# Designing a minibinder for a DOMON-like domain

The binder covers a patch of β-strands and adjoining loops, where nonpolar side chains lie among polar and charged ones. The target is a DOMON-like domain-containing protein from Alphaproteobacteria, and the sequence shown may be just one domain of it. All structures and binding effects here are computed, not measured, and may be mistaken.

Target sequence: MRQRLVRHPDTPCDAVTEIGVEIARIAPTVLKLTYMVQGEIARLAIPAAAGAARTDELWRHTCFEAFAKPAGGEGYLEFNFAPSGQWAAYRFDGYRQGMRLAEDVVLPNVAVRRGPGWLEIAALADVGEGPVRLGLSAVIEAADGRKSYWALRHPPEKPDFHHPDCFALEIPAPLAS

Starting binder, 77 residues: KDPKLKKEMEEALALYEKVAKAPDPDLARIGAIYARAIRNQLLFMGILTPEQSKSGFDYLLRDFEEKVKEWKERKAQ

The predicted pose of the binder on its target:
Amino acid sequence: MRQRLVRHPDTPCDAVTEIGVEIARIAPTVLKLTYMVQGEIARLAIPAAAGAARTDELWRHTCFEAFAKPAGGEGYLEFNFAPSGQWAAYRFDGYRQGMRLAEDVVLPNVAVRRGPGWLEIAALADVGEGPVRLGLSAVIEAADGRKSYWALRHPPEKPDFHHPDCFALEIPAPLAS
Amino acid sequence: KDPKLKKEMEEALALYEKVAKAPDPDLARIGAIYARAIRNQLLFMGILTPEQSKSGFDYLLRDFEEKVKEWKERKAQ
Repeated sequence: MRQRLVRHPDTPCDAVTEIGVEIARIAPTVLKLTYMVQGEIARLAIPAAAGAARTDELWRHTCFEAFAKPAGGEGYLEFNFAPSGQWAAYRFDGYRQGMRLAEDVVLPNVAVRRGPGWLEIAALADVGEGPVRLGLSAVIEAADGRKSYWALRHPPEKPDFHHPDCFALEIPAPLAS
Repeated sequence: KDPKLKKEMEEALALYEKVAKAPDPDLARIGAIYARAIRNQLLFMGILTPEQSKSGFDYLLRDFEEKVKEWKERKAQ
């Protein structure tokens, strides 16, 4: 399935014309996410390759994100995927509550490709079994350091990817049997 | 599609499953985490390129060794 991210209106970016995300369940607990940025890539600040490593605060620079909330509770996972190959995964007990490393999740497969007019990030997110509500987002840093915030949906005021309104996509459980 | 790489991953999985049964609960947890990660790599071989499959496996081997090294250092304190 394919989704489009919406730029937050208070965070302009004229270098990027579109950010799309392709979502595919490729195993009972695993989603493949492919973020596709269209635009003048040379006007963006794209982190240099640094290899696969769990790294905090990737959102300080260009970074692609997924939030997964399993049905039946307030807890959720946050995934961060950087064009450098670095990644992070966190668990929360509720809206910004109880944050900790998701140490049981290891994500060695962040892949990046680029051309003059596009940037592609492919990653695997281990979201667990059962139906999940998904938030998809991106932080895009321009070469001048300004950031724009892109998500499936935004809450009314400031960018806030953790806000319940941002979990706009329902992913059914894998087919039983 | 790469039977040699698949065999190497299956051998690592067997090792990590033994580590997951270690008496030390911290070491056992490391074994369980990386056994799950290798199972995922095996499942994804049909989707990943051969280069991605090998790169992911090499990362898991290195990261597992780092976690075990950190565990040994904590025990030595």

The binder faces the target with its second and third helices. Every substitution is in the binder and is made on the best design so far, which also serves as the comparison.

## 1. Gly56→Met

Problem: Gly56, in helix 3, only grazes target Pro108 and Asn109. What does methionine do here?

Solution: Computed binding goes down, and the starting design stays. Met56 rests against Pro108, but its bulk may hinder the helix's close approach.

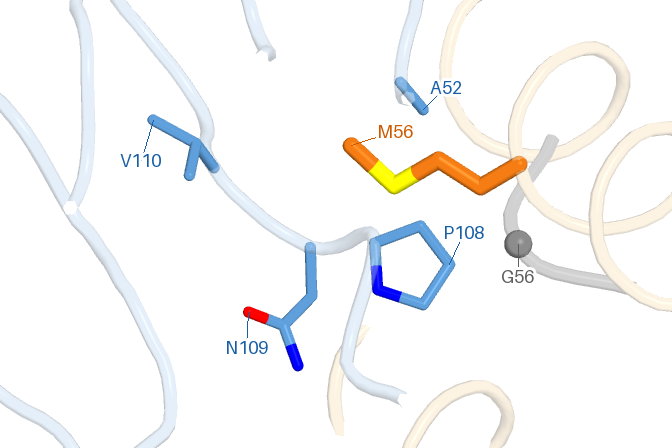
Gly56→Met near target Pro108 and Asn109, with the old side chain gray, the new one orange and target residues blue. Here and below, any dashes link polar atoms that lie close in one sampled model; only those that persist from model to model count as bonds in the text.

## 2. Thr49→Ser, Gln52→Glu, Val68→Ile

Problem: Loop residue Thr49 and helix 3's Val68 have no steady target contact, while Gln52, also in helix 3, brushes target Asn109 and Ala111. How does this combination fare?

Solution: The variant is more likely to bind, by the model, and becomes the best design so far. Glu52 hydrogen-bonds through its backbone to Asn109, lies against Ala111, bonds to target Val112's backbone and forms a salt bridge with target Arg113. Ser49 skims Arg113, Ile68 stays clear, and binder Asn40 gains a hydrogen bond to target Asp126. Glu52 is a plausible contributor, but no substitution is isolated.

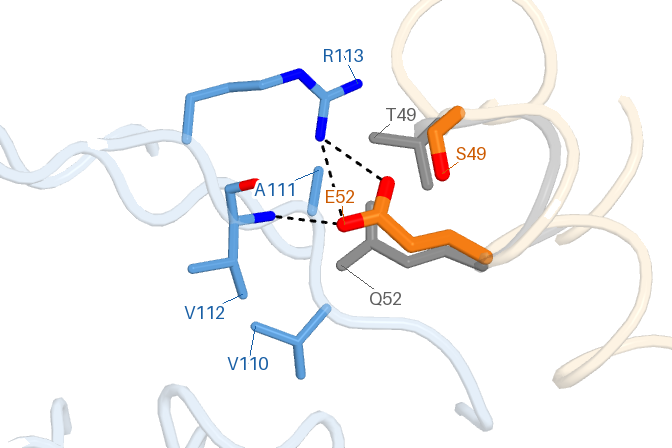
Gln52→Glu and Thr49→Ser near target Ala111, Val112 and Arg113, with the old binder laid onto the new pose.

## 3. Arg29→His, Tyr34→Trp, Glu52→Trp

Problem: In helix 2, Arg29 grazes target Asp104 and Tyr34 leans on target Val106. Glu52 holds the target's 109–113 stretch. What follows from new rings at all three?

Solution: Computed binding falls sharply, so variant 2 stays. His29 has no steady contact and Trp34 keeps Val106. Trp52 spreads over target residues 109–111, Ala122 and Ala123 without glutamate's polar bonds, and binder Asn40 loses Asp126. These losses may matter, though the substitutions cannot be separated.

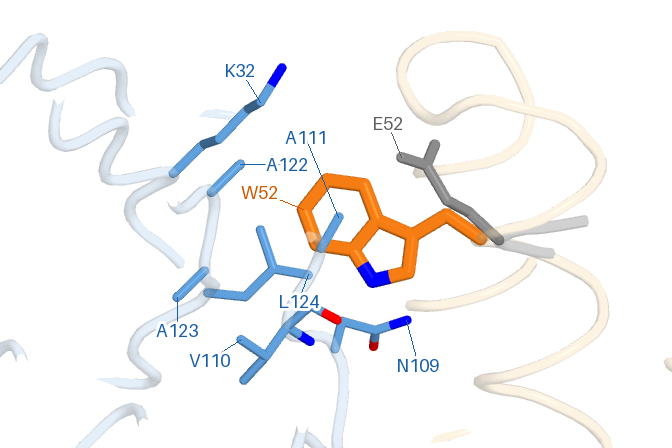
Glu52→Trp near target Asn109, Ala111 and Ala122, with the old binder laid onto the new pose.

## 4. Arg36→Ala, Ile47→Val, Tyr59→Met

Problem: In helix 2, Arg36 pairs with target Asp126, and Ile47 meets target Lys32 and Arg113. Helix 3's Tyr59 covers target Ala52, Ala53, Trp87 and Pro108. What happens with smaller side chains?

Solution: By the model, this variant is far less likely to bind, and it is dropped. It cannot be placed reliably on the target. Removing a salt bridge and an aromatic ring while trimming position 47 may weaken several anchors at once.

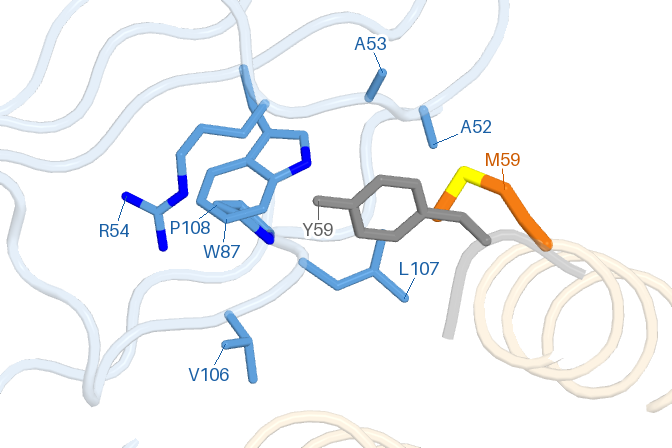
Tyr59→Met near target Ala52, Ala53, Trp87 and Pro108.

## 5. Glu52→Leu

Problem: Glu52 engages target Asn109, Ala111, Val112 and Arg113. What does a nonpolar replacement do?

Solution: Computed binding holds about level, and Glu52 is retained. Leu52 keeps only the backbone hydrogen bond to Asn109, which suggests that the charge is dispensable.

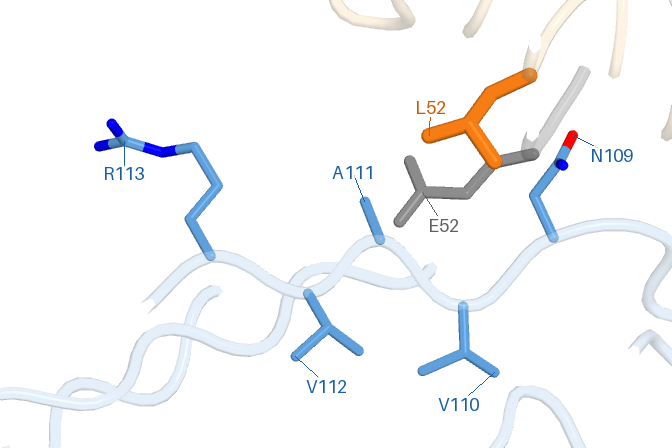
Glu52→Leu beside target Asn109 through Arg113.

## 6. Ala37→Val, Asn40→Thr, Glu52→Phe

Problem: In helix 2, Ala37 lightly touches target Val106 and Asn40 bonds to target Asp126. Glu52 lies along target residues 109–113. How do less polar replacements fare?

Solution: A large drop in computed binding leaves variant 2 in place. Val37 presses on Val106, while Thr40 trades the Asp126 bond for contact with target Val30. Phe52 keeps the Asn109 bond and covers target Val110 and Ala111. Crowding or lost polar bonds could be responsible.

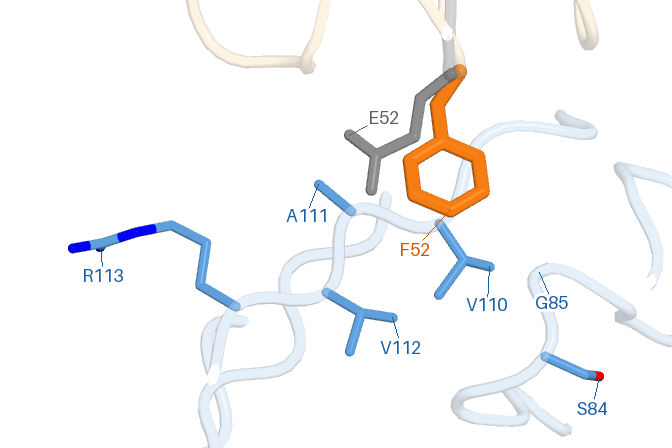
Glu52→Phe near target Val110, Ala111 and Arg113.

## 7. Leu48→Gly

Problem: Leu48, in the loop after helix 2, sits against target Asn109 and Ala111. What if its side chain is removed?

Solution: Computed binding goes up, making this the best design so far. Gly48 just brushes Ala111, and binder Phe44 shifts from target residues 122–124 toward Val110. Extra room or backbone freedom may help the binder settle.

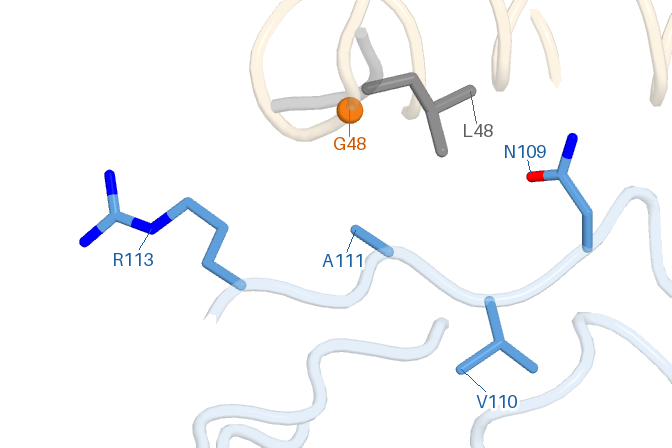
Leu48→Gly near target Asn109 and Ala111.

## 8. Glu52→Gly

Problem: Glu52 now contacts target Asn109, Ala111 and Val112, without the Arg113 salt bridge. What does glycine do here?

Solution: The model finds the variant less likely to bind, so Glu52 stays. Gly52 makes no steady contact. Since leucine was tolerated earlier, a substantial, helix-friendly side chain may help position the backbone against Asn109.

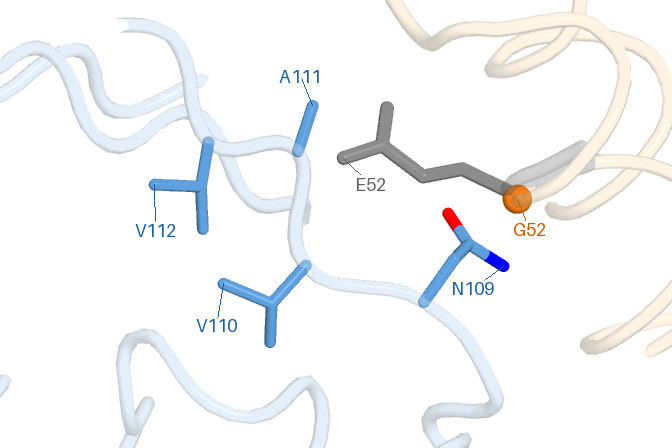
Glu52→Gly beside target Asn109 through Val112.

## 9. Ala37→Glu, Glu52→Ser, Leu60→Ile

Problem: Ala37 rests on target Val106, which helix 3's Leu60 grazes. Glu52 bonds to target Asn109 and Val112. What do these replacements bring?

Solution: Computed binding goes down steeply, and variant 7 stays. The binder shifts: Glu37 still meets Val106, Ile60 reaches target Leu107, and Ser52 disengages. That last change echoes glycine, though the other substitutions may share the cost.

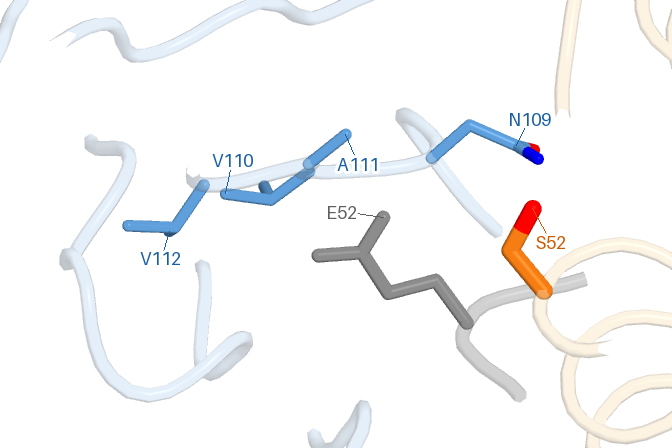
Glu52→Ser beside target Asn109 through Val112.

## 10. Ile47→Tyr

Problem: Ile47 lies against target Lys32 and Leu124. How does an aromatic ring fare?

Solution: The variant is about as likely to bind, by the model, and is not adopted. Tyr47 adds packing on target Ala111 and Ala122 and hydrogen bonds with Asn109 and Arg113. The contacts do not explain why no gain follows.

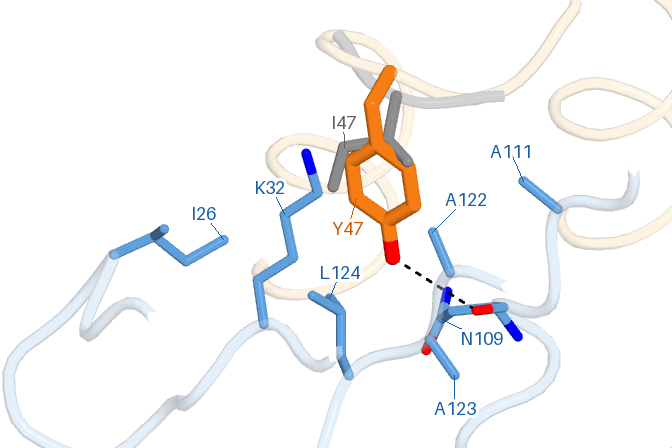
Ile47→Tyr among target Lys32, Asn109, Ala122 and Leu124.

## 11. Ile33→Val

Problem: Ile33, in helix 2, leans on target Asp104. Does one methylene group matter?

Solution: Computed binding is essentially unchanged, and Ile33 stays. Valine, similarly branched, keeps the contact, so the extra carbon seems to add little.

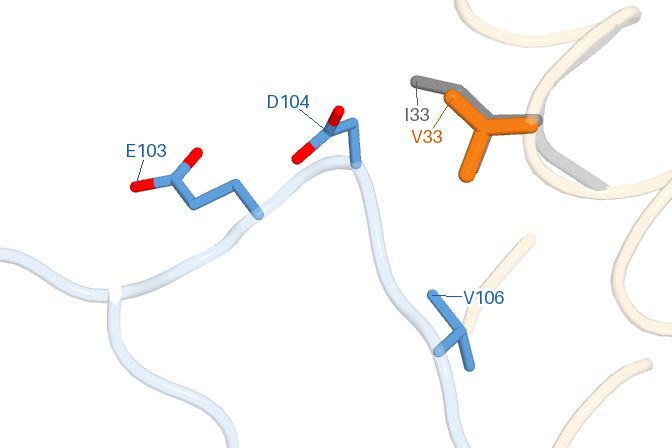
Ile33→Val near target Glu103, Asp104 and Val106.

## 12. Arg36→Lys, Glu52→Gln, Ser55→Glu

Problem: Arg36 touches target Thr29 and pairs with Asp126, and Glu52 holds target Asn109, Ala111 and Val112. Helix 3's Ser55 bonds to target Ala52's backbone. What comes of exchanging these polar residues?

Solution: Down goes computed binding, and the variant is set aside. Lys36 preserves the salt bridge, Gln52 bonds to target Val110's backbone instead, and Glu55 has no steady partner. Glutamate cannot donate a hydrogen bond as serine can, which is one possible cost among several.

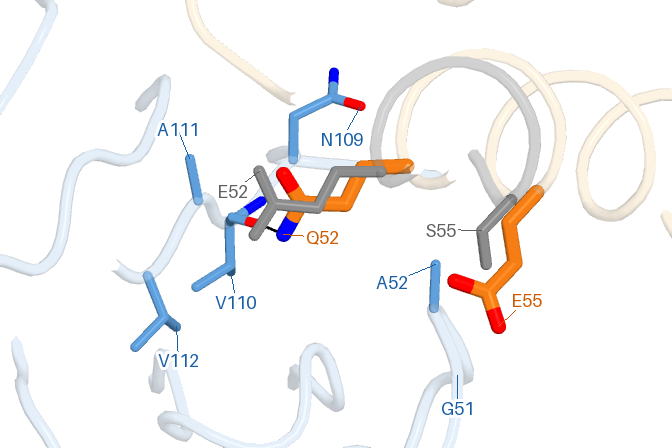
Glu52→Gln and Ser55→Glu near target Ala52 and Asn109 through Val112.

## 13. Gln41→Ala

Problem: Gln41, in helix 2, lies on target Pro108. What does alanine do here?

Solution: The model rates this variant more likely to bind, and it becomes the best design so far. Ala41 only skims Pro108, but binder Phe44 now reaches that proline, Ile47 gains target Ala122, and Leu60 gains target Val106. The smaller side chain probably lets its nonpolar neighbors close in.

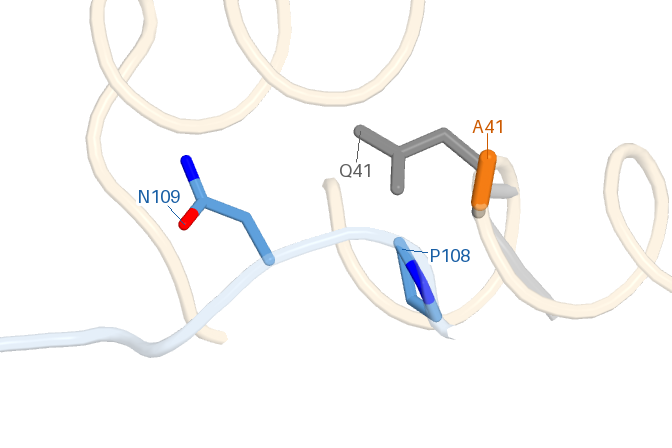
Gln41→Ala near target Pro108 and Asn109.

## 14. Asn40→Trp

Problem: Asn40 hydrogen-bonds to target Asp126. How does a large ring compare?

Solution: Computed binding declines, so Asn40 stays. Trp40 touches target Val30, Leu107, Pro108 and Asp126, but the hydrogen bond disappears. Binder Leu43 loses Val30 and Ile47 loses target Ala122, suggesting that the ring displaces useful packing.

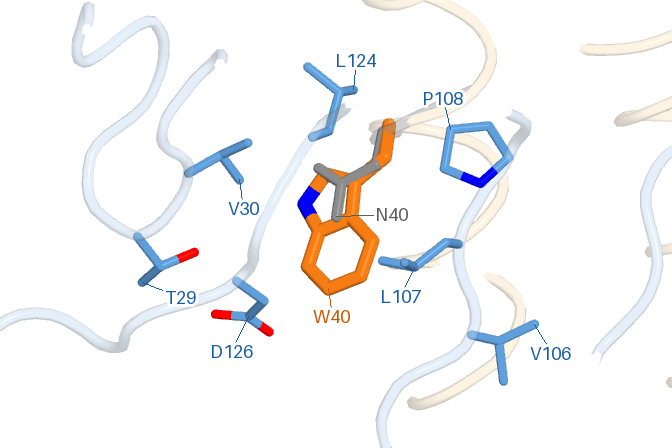
Asn40→Trp among target Val30, Leu107, Pro108 and Asp126.

## 15. Ala35→Lys

Problem: Ala35, in helix 2, has no steady target contact. What does a positive charge do?

Solution: Little changes in computed binding, and Ala35 is kept. Lys35 also misses the target, probably facing solvent.

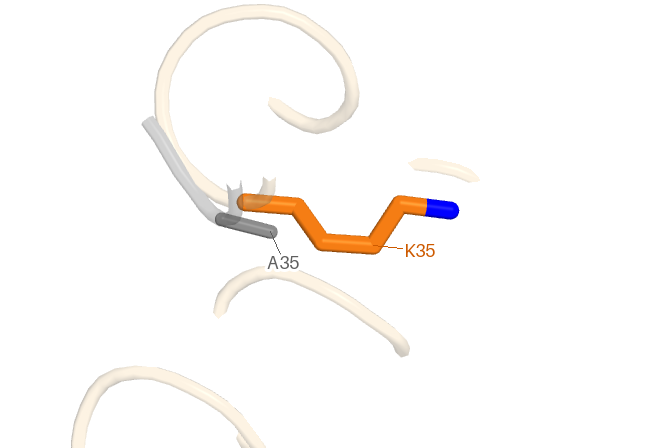
Ala35→Lys, with no target residue close enough to be drawn.

## The final design

Variant 13 is the best overall, carrying Gln41→Ala, Leu48→Gly, Thr49→Ser, Gln52→Glu and Val68→Ile. By the model, it is far more likely to bind than the starting design, and its interface is predicted with confidence.

Final sequence: KDPKLKKEMEEALALYEKVAKAPDPDLARIGAIYARAIRNALLFMGIGSPEESKSGFDYLLRDFEEKIKEWKERKAQ

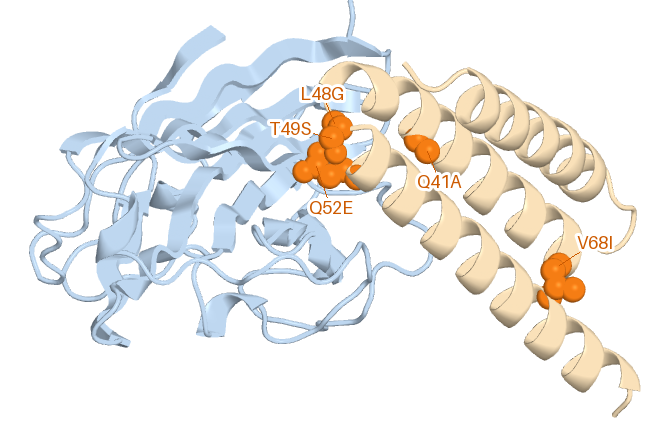
The final complex, with the target pale blue, the binder pale orange and side chains that differ from the start as orange spheres.

## What this target wants

The predictions favor nonpolar packing along the target's strands. Binder Phe44 covers target residues 108–111, Leu43 meets target Ile26 and Val30, and Ile47 meets target Lys32, Ala122 and Leu124. Binder Tyr34, Ala37 and Leu60 surround target Val106, while Tyr59 lies on target Ala52, Ala53 and Trp87. Most of these were never changed alone, so their individual worth is uncertain.

The modelled polar anchors are binder Arg36 and Asn40 at target Asp126, Ser55 at target Ala52's backbone, and Glu52 at target Asn109 and Val112. Position 52 appears to want a medium-sized side chain, such as glutamate or leucine.

Small residues are favored at binder positions 41 and 48, while positions 33, 35 and 47 tolerate the single changes tried. The predictions argue against methionine at 56, tryptophan at 40, glycine at 52, and shrinking 36, 47 and 59 together. On this surface, making room can raise computed binding where adding contacts does not.